Student: What are we designing against? The sequences I have are these.
Target, an Hpt domain-containing protein from Nostocales (possibly one domain of a longer protein): MNQGLSNFPDTQHSIDPAVLESLRVMLGNDEVIFAKVVQCYLEESPQLIQEISKSIHQQEAKNLAQTAHKLKSSSAAMGAMVIHNLCLKLENIGESGNLEGSVEQLYQLTQEFEKVETILQTKINNIQ
Starting binder, a nanobody of 112 residues: EVQLVESGGGLVQAGGSLRLSCVASGINYKLEQMAWYRQPPGNERDWVATIVHRFTSYADSVKGRFTVSRDNAKNTLYLQMNSLEPEDTATYYCWDPLKRIWGQGTLVTVSS

A model of the two together, with the target as the first chain:
Amino acid sequence: MNQGLSNFPDTQHSIDPAVLESLRVMLGNDEVIFAKVVQCYLEESPQLIQEISKSIHQQEAKNLAQTAHKLKSSSAAMGAMVIHNLCLKLENIGESGNLEGSVEQLYQLTQEFEKVETILQTKINNIQ
Amino acid sequence: EVQLVESGGGLVQAGGSLRLSCVASGINYKLEQMAWYRQPPGNERDWVATIVHRFTSYADSVKGRFTVSRDNAKNTLYLQMNSLEPEDTATYYCWDPLKRIWGQGTLVTVSS
């Protein structure tokens, strides 16, 4: 039953728990390895967000697209689909060479990451 | 109706430090996404640093020497500038990229 989480009021799918459960199963239901993979995402993502911000302000469109693509891919694997969609928009902005709108997407990306960070940290804290 | 006013510029010797402030005026104005730019004499404005929520980023030329921060209770953005070099001589501006508001600027002169 994948339907229960689509009904979260006001918290629109910051983490898709079915995707996150699929990740856990793919890692052999090993809670220690799962926590390490989640922790790696939490450590790497801020570095990618900082690079996205730098690329926007330095008008480095190609680097913006490449960096957004990396965060998009890792976010999809984690079930962070709002981040995934924001990164898709930033990737498209970078590929177009016209960075109009990128500042607004960066703001939303940082706001969403704080929500995702809280959710994921809570889940791996329970493993300890 | 919102104004950004920089202060804290002045003359400093190379190797010295300064802290710039940018005070925002306006009811309920928040410094959620802010940047510092600088304009060296006779040149265009160059990006220096950005803060978005807790995330900061810096131009390579200032990374490790400058720190951007803010105090929302005082509605003030800061730029701490350490290990200043003559190449840091510029008028420094704060910028709100979402509202597209520039401050008036504060001159920093670094003498050798």

Tutor: Hpt domains are helical modules that relay phosphoryl groups in bacterial signalling. The site here lies on two helical stretches of the target, one from Pro46 to Gln58 and the other from Val103 to Glu117. It mixes greasy patches (Ile49, Leu106, Phe113), an aromatic ring (Tyr107), and charges of both signs (Lys54, Glu104, Glu114, Glu117).

Student: How does the starting binder sit on it?

Tutor: In the model, CDR2 does much of the work. Its Phe55 lies against Pro46, Ile49, Thr110 and Phe113, while its Arg54 forms a salt bridge with the target's Glu117. In CDR3, Leu98 meets Val103, Glu104 and Tyr107. Residues are numbered sequentially along each chain, not by an antibody scheme. The structures are computed, and so is every gain, loss or tie we discuss; none of it is measured. Each trial modifies the best design so far, which I'll call the parent sequence.

Student: First trial: should Y58L be considered a gain-of-binding variant?

Tutor: No, it is predicted to lose binding, by a plain margin. Position 58 is in CDR2, at the rim of the interface. Tyr58 only grazes the target's Lys54, and Leu58 does the same, so the contacts don't explain the drop. The parent sequence keeps Tyr58.

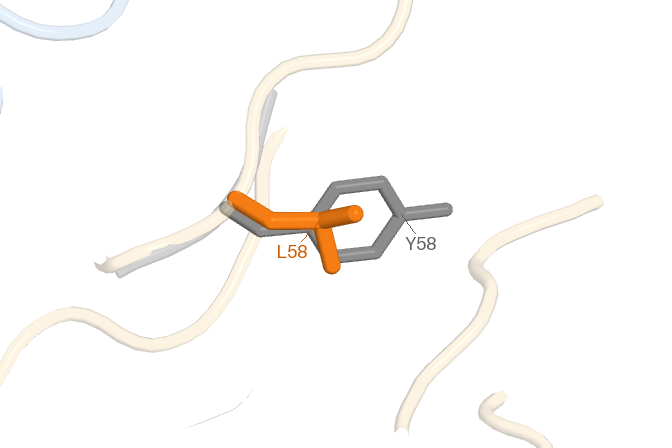
Y58L in close-up, with the old side chain gray and the new one orange; no target residue is close enough to be drawn in blue. In every panel, a dashed line is a polar contact in that particular model; the text goes by what most predictions agree on, which may be fewer bonds.

Student: Suppose T56S were present. Would this binder become a poorer binder of the target?

Tutor: Yes, a much poorer one, according to the predictions. Thr56, in CDR2, uses its backbone to hydrogen-bond the target's Gln50. With Ser56 the model no longer settles on a reliable arrangement, so there are no new contacts to read. Serine also has a backbone and a hydroxyl, and lacks only a methyl group, so the size of the fall is unexplained. Thr56 stays.

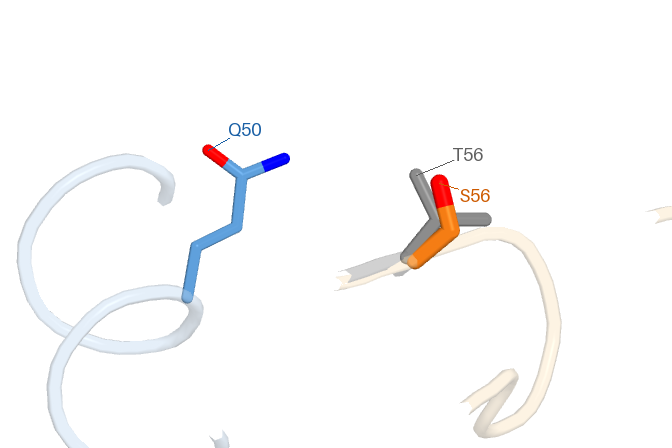
T56S laid onto the parent's pose, with the target's Gln50 drawn.

Student: Is complex formation with the target favoured or disfavoured by R54Y+S57E?

Tutor: Strongly disfavoured, in the predictions. Both residues are in CDR2: Arg54 pairs with the target's Glu117, and Ser57 hydrogen-bonds its Ser53. The double variant gives no dependable pose. One likely factor is that tyrosine has no positive charge to offer Glu117, but the two replacements came together, so the blame can't be divided. Neither is kept.

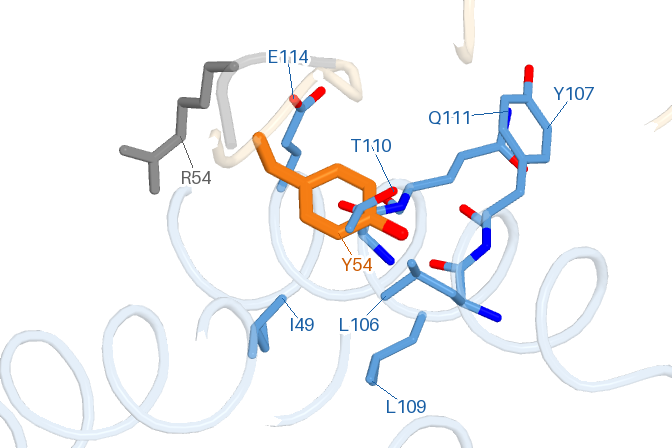
R54Y laid onto the parent's pose, with target residues including Leu106, Tyr107, Thr110 and Glu114 drawn.

Student: Is the H53N+L98F variant predicted to be a stronger binder than the parent sequence?

Tutor: Yes, plainly stronger by prediction. In CDR2, His53 touches the target's Tyr107, Thr110 and Gln111 and hydrogen-bonds Thr110; Asn53 keeps all of that except the touch on Gln111. In CDR3, Phe98 meets the same Val103, Glu104 and Tyr107 as Leu98 did. The listed contacts don't show where the gain comes from, and this trial can't say which replacement matters. Both are carried forward, so the parent sequence now has Asn53 and Phe98.

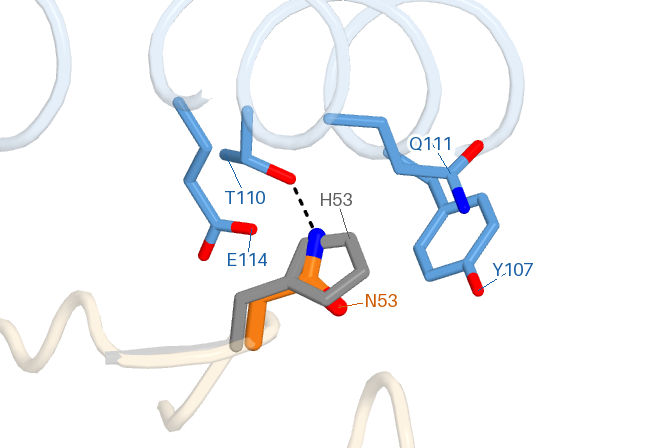
H53N in close-up, with the target's Tyr107, Thr110, Gln111 and Glu114 drawn.

Student: Now put the leucine back. Does F98L bring about stronger predicted binding than that of the parent sequence?

Tutor: No; predicted binding matches the parent's. Leu98 touches the same three target residues as Phe98: Val103, Glu104 and Tyr107. Either bulky hydrophobic side chain seems to serve here. This also sheds light on the previous trial: with Asn53 in place, Phe98 adds little over Leu98, so H53N probably accounts for most of that gain. The parent sequence keeps Phe98.

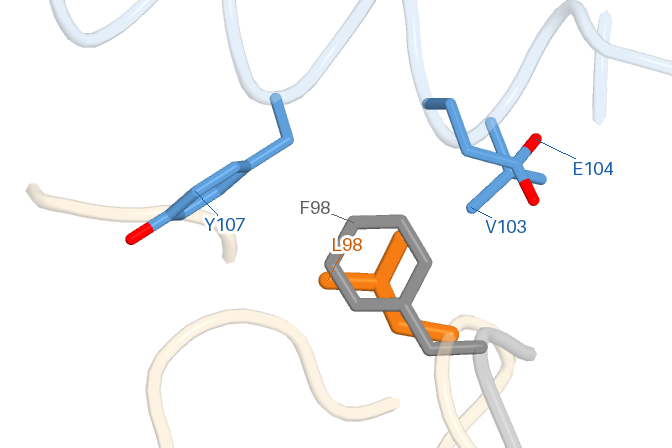
F98L in close-up, with the target's Val103, Glu104 and Tyr107 drawn.

Student: Should A59V be considered a gain-of-binding variant?

Tutor: No, binding is predicted to be neutral. Ala59, at the end of CDR2, just brushes the target's Gln58, and Val59 does no more. Asn53 loses its packing against Tyr107 in this model, yet the prediction hardly moves, so that contact may not count for much. Ala59 remains.

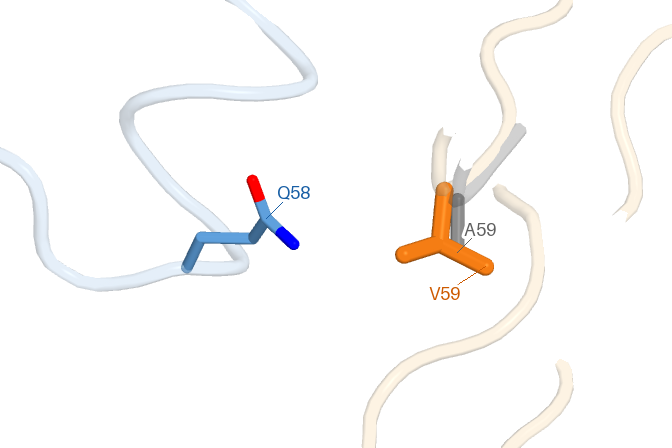
A59V in close-up, with the target's Gln58 drawn.

Student: Suppose N53L+Y58W were present. Would this binder become a poorer binder of the target?

Tutor: Yes, the predictions make it far poorer. Asn53 packs on the target's Tyr107 and Thr110 and hydrogen-bonds Thr110, whereas Tyr58 has only its slight touch on Lys54. The model can't place the double variant convincingly. Leucine can't make asparagine's side-chain hydrogen bond, but whether that, the larger Trp58 or the pairing is at fault stays open. The parent sequence is unchanged.

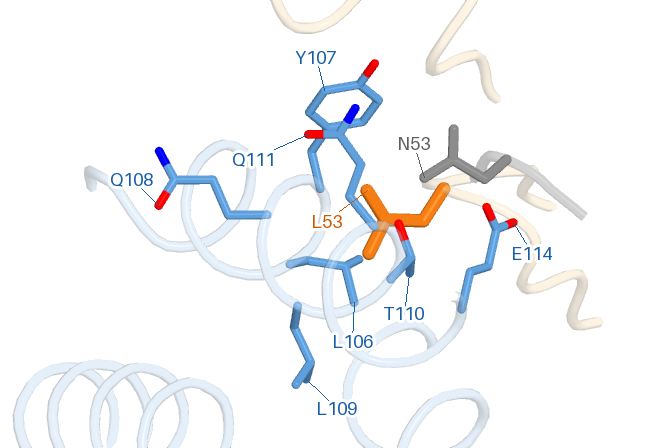
N53L laid onto the parent's pose, with target residues including Leu106, Tyr107, Thr110, Gln111 and Glu114 drawn.

Student: Is complex formation with the target favoured or disfavoured by R54G+F98A?

Tutor: Heavily disfavoured, as predicted. The binder shifts to a different pose, in which Gly54 has no lasting contact and Ala98 merely skims the target's Met26, far from the Val103, Glu104 and Tyr107 that Phe98 covered. The pair removes both a charge and a large hydrophobic side chain, which probably leaves too little to hold the original pose. The trial can't rank the two losses, and neither replacement is kept.

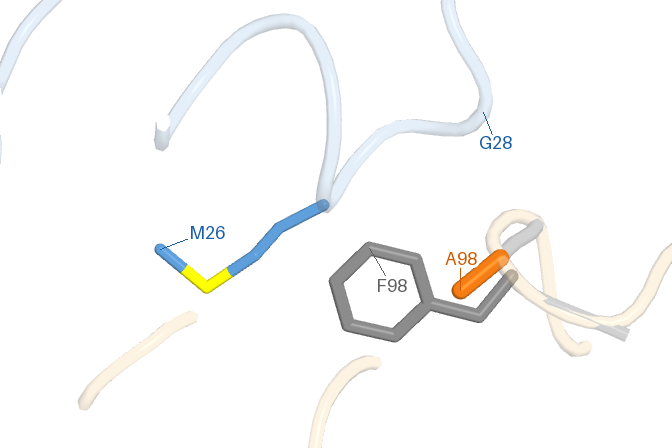
F98A, with the old binder laid onto the new pose and the target's Met26 and Gly28 drawn.

Student: Is the Q33E+N53L variant predicted to be a stronger binder than the parent sequence?

Tutor: No, it is predicted to be equivalent. In CDR1, the side chain of Gln33 hydrogen-bonds the backbone of the target's Val103; Glu33 packs on Tyr107 instead. Leu53 gives up the hydrogen bond to Thr110 but spreads over Tyr107, Thr110, Gln111 and Glu114. The added hydrophobic contact may offset the lost polar ones. So Leu53 is tolerated in this company, and the failure of N53L+Y58W can't simply be pinned on leucine. Gln33 and Asn53 stay.

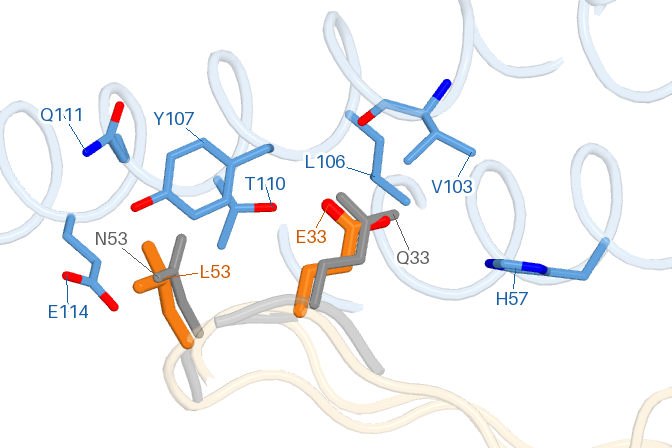
Q33E and N53L in close-up, with target residues including Val103, Tyr107, Thr110, Gln111 and Glu114 drawn.

Student: Does A59T bring about stronger predicted binding than that of the parent sequence?

Tutor: No; the two come out level in the predictions. Thr59 does gain a hydrogen bond to the target's Gln58, which alanine's side chain can't make, while Asn53 again loses its packing on Tyr107. An extra hydrogen bond at this edge seems to be worth little. Ala59 stays.

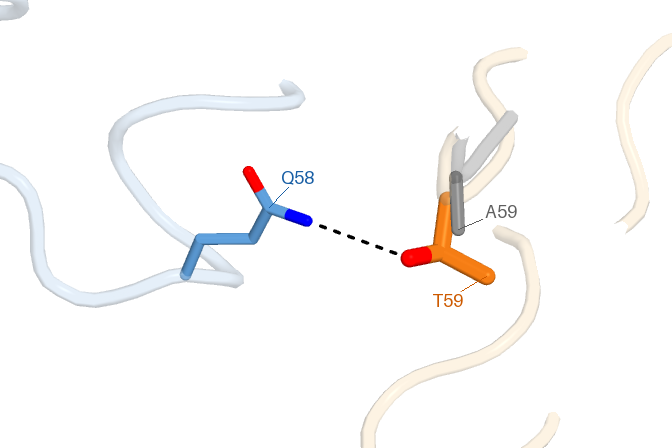
A59T in close-up, with the target's Gln58 drawn.

Student: Should A35L be considered a gain-of-binding variant?

Tutor: No, predicted binding is neutral. Ala35, in CDR1, has no steady contact with the target; the larger Leu35 reaches His57, and the binder's Ser57 now packs on Lys54. Against that, Asn53 loses Tyr107, and Arg100 in CDR3 loses its salt bridge with Glu100. Gains and losses appear to cancel. Ala35 is retained.

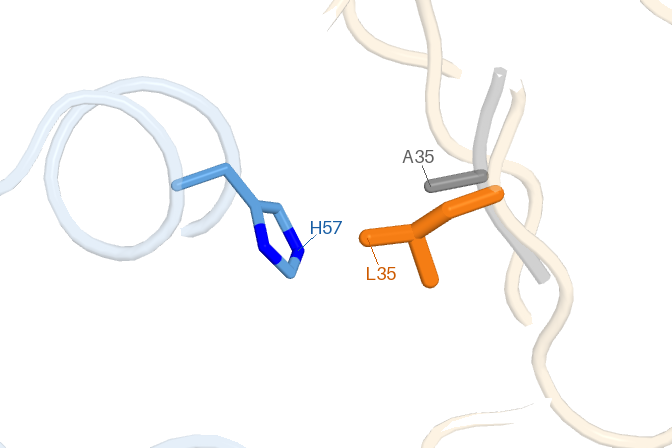
A35L in close-up, with the target's His57 drawn.

Student: Suppose T50Y+S57H were present. Would this binder become a poorer binder of the target?

Tutor: Yes, a far poorer one by prediction. Both sit in CDR2, where Thr50 packs on the target's His57 and Ser57 hydrogen-bonds Ser53. The model finds no trustworthy placement for the double variant. Two small side chains have become large rings, and crowding is a reasonable suspicion, though it can't be assigned to either one. Thr50 and Ser57 stay.

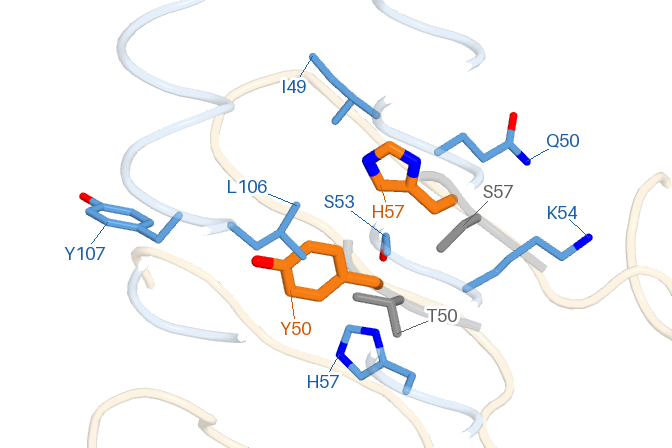
T50Y and S57H, with target residues including Gln50, Ser53, Lys54 and His57 drawn.

Student: Is complex formation with the target favoured or disfavoured by F55M+F98A?

Tutor: Strongly disfavoured, the predictions say. Met55 still touches Ile49 and Thr110 but loses Pro46 and Phe113, and Ala98 has no steady contact at all. Nearby, Val52 loses Leu106 and Asn53 loses Tyr107. The likely reason is a broad loss of hydrophobic contact, shared between the two replacements in unknown proportion. Both phenylalanines remain.

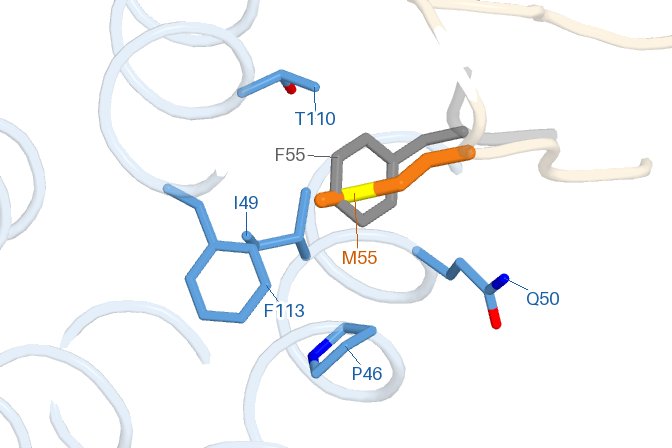
F55M in close-up, with the target's Pro46, Ile49, Gln50, Thr110 and Phe113 drawn.

Student: Is the R54T+F98L variant predicted to be a stronger binder than the parent sequence?

Tutor: No, much weaker in the predictions, with no pose worth reading. Here an earlier trial helps: F98L alone, in this same parent sequence, was neutral. That points to R54T as the main problem, presumably because threonine carries no charge to pair with the target's Glu117. Arg54 and Phe98 stay.

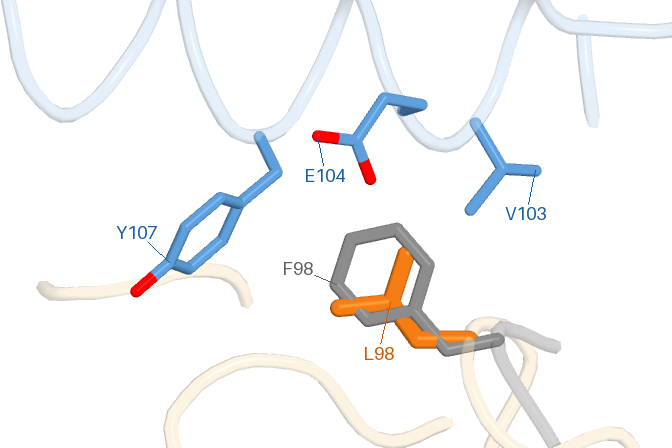
F98L from the R54T+F98L variant, with the target's Val103, Glu104 and Tyr107 drawn.

Student: Does R54N+F55Y bring about stronger predicted binding than that of the parent sequence?

Tutor: No, predicted binding weakens greatly. Asn54 swaps the salt bridge with Glu117 for a hydrogen bond to Glu114. Tyr55 keeps all of Phe55's contacts and adds Glu114, while Asn53 loses its packing on Tyr107 and Thr110. An uncharged residue is probably a poor stand-in for arginine beside these acids, but Tyr55 can't be cleared, since the two came together. The parent sequence is unchanged.

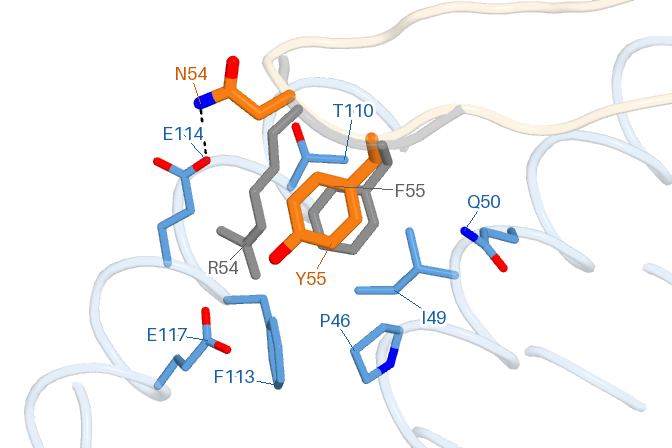
R54N and F55Y in close-up, with target residues including Pro46, Ile49, Phe113, Glu114 and Glu117 drawn.

Student: Should P97E be considered a gain-of-binding variant?

Tutor: Yes, it is predicted to gain binding, and by a large margin. Pro97, in CDR3, only packs on the target's Val103. Glu97 keeps that contact, packs on His57 as well and hydrogen-bonds it. The gain comes even though Asn53 loses Tyr107 and Arg100 loses its salt bridge with Glu100. A polar, acidic side chain that can engage His57 is the likely reason. Glu97 joins Asn53 and Phe98 in the parent sequence.

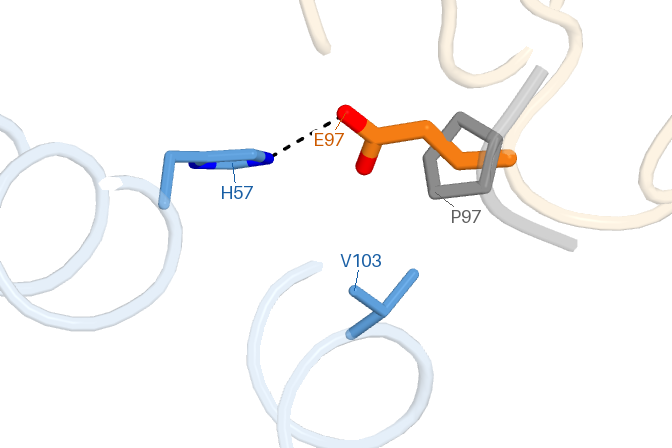
P97E in close-up, with the target's His57 and Val103 drawn.

Student: With Glu97 present, suppose F98L were tried again. Would this binder become a poorer binder of the target?

Tutor: No, a better one, by a plain predicted margin. Leu98 keeps Glu104 and Tyr107 but gives up Val103. Around it, Gln33 now packs on Tyr107, Asn53 reaches Glu114, and Arg100 forms a salt bridge with Glu104. The same replacement was neutral before Glu97 arrived, so its value seems to depend on its neighbours; the smaller side chain may let them settle better. Leu98 is carried forward.

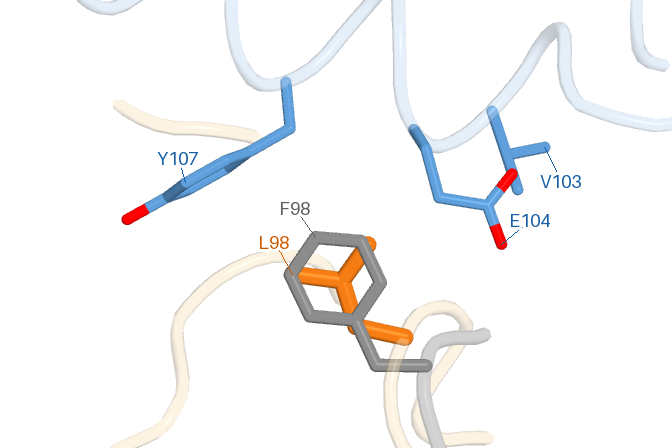
F98L in the parent carrying Glu97, with the target's Val103, Glu104 and Tyr107 drawn.

Student: Is complex formation with the target favoured or disfavoured by L98G?

Tutor: Disfavoured, plainly so in the predictions. Gly98 has no steady contact with the target, so Glu104 and Tyr107 lose their hydrophobic partner. Asn53 also loses its hydrogen bond to Gln111 and its packing on Glu114. As a lone replacement, this is direct evidence that a side chain is wanted here. Leu98 stays.

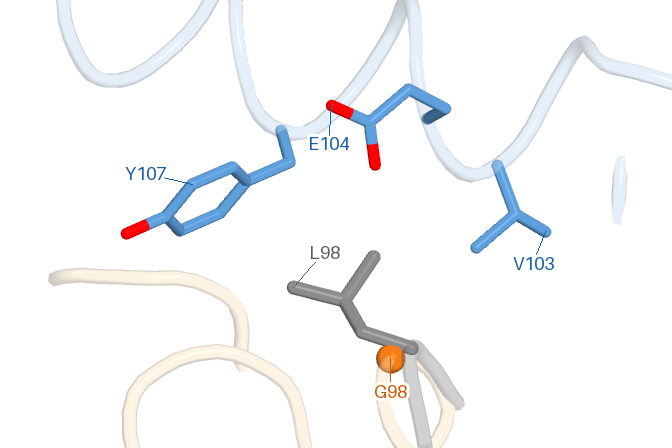
L98G in close-up, with the target's Val103, Glu104 and Tyr107 drawn.

Student: So which design finishes as the best?

Tutor: The parent sequence with Asn53, Glu97 and Leu98. Since position 98 has returned to its original leucine, it differs from the starting binder only by H53N and P97E, and it is predicted to bind far better.
Final design: EVQLVESGGGLVQAGGSLRLSCVASGINYKLEQMAWYRQPPGNERDWVATIVNRFTSYADSVKGRFTVSRDNAKNTLYLQMNSLEPEDTATYYCWDELKRIWGQGTLVTVSS

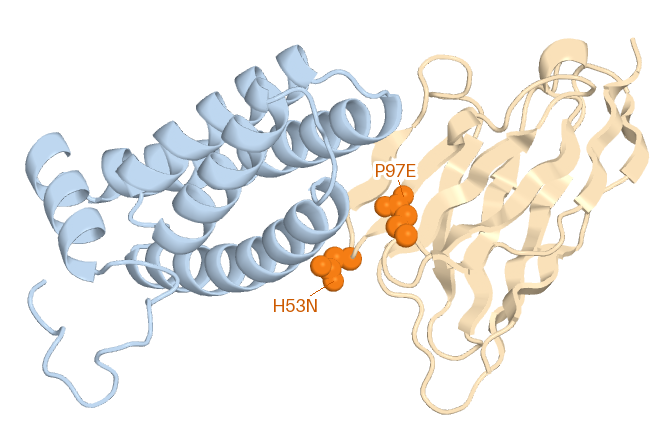
The whole final complex, with the target pale blue, the binder pale orange, and the side chains that differ from the start shown as orange spheres.

Student: What does this target want from a binder, then?

Tutor: The predictions favor a positive charge at position 54, facing Glu117. Tyrosine, glycine, threonine and asparagine all came with steep predicted losses there, always beside a second replacement, though the threonine case points fairly clearly at position 54 itself. At 55 they favor phenylalanine in the pocket formed by Pro46, Ile49, Thr110 and Phe113; methionine and tyrosine appeared only in failing pairs, so that lesson is softer.

Student: And CDR3?

Tutor: Position 97 favors glutamate, which engages His57. Position 98 needs a hydrophobic side chain: leucine or phenylalanine, with leucine preferred once Glu97 is present. Avoid glycine there, and be wary of alanine, which was seen only in poor pairs.

Student: What about the rest of CDR2?

Tutor: Asparagine suits position 53, near Thr110 and Gln111, although leucine held level alongside Glu33. Keep Thr56 and Tyr58, whose lone replacements were predicted to hurt for reasons the contacts don't reveal. Keeping Thr50 and Ser57 small is prudent, but they were only changed in pairs. Positions 35 and 59 tolerate change without predicted benefit. The broad advice is to match the target's acids with positive charge, fill its greasy patches, and not expect every added contact to improve predicted binding. Whether any of these designs truly binds remains unknown.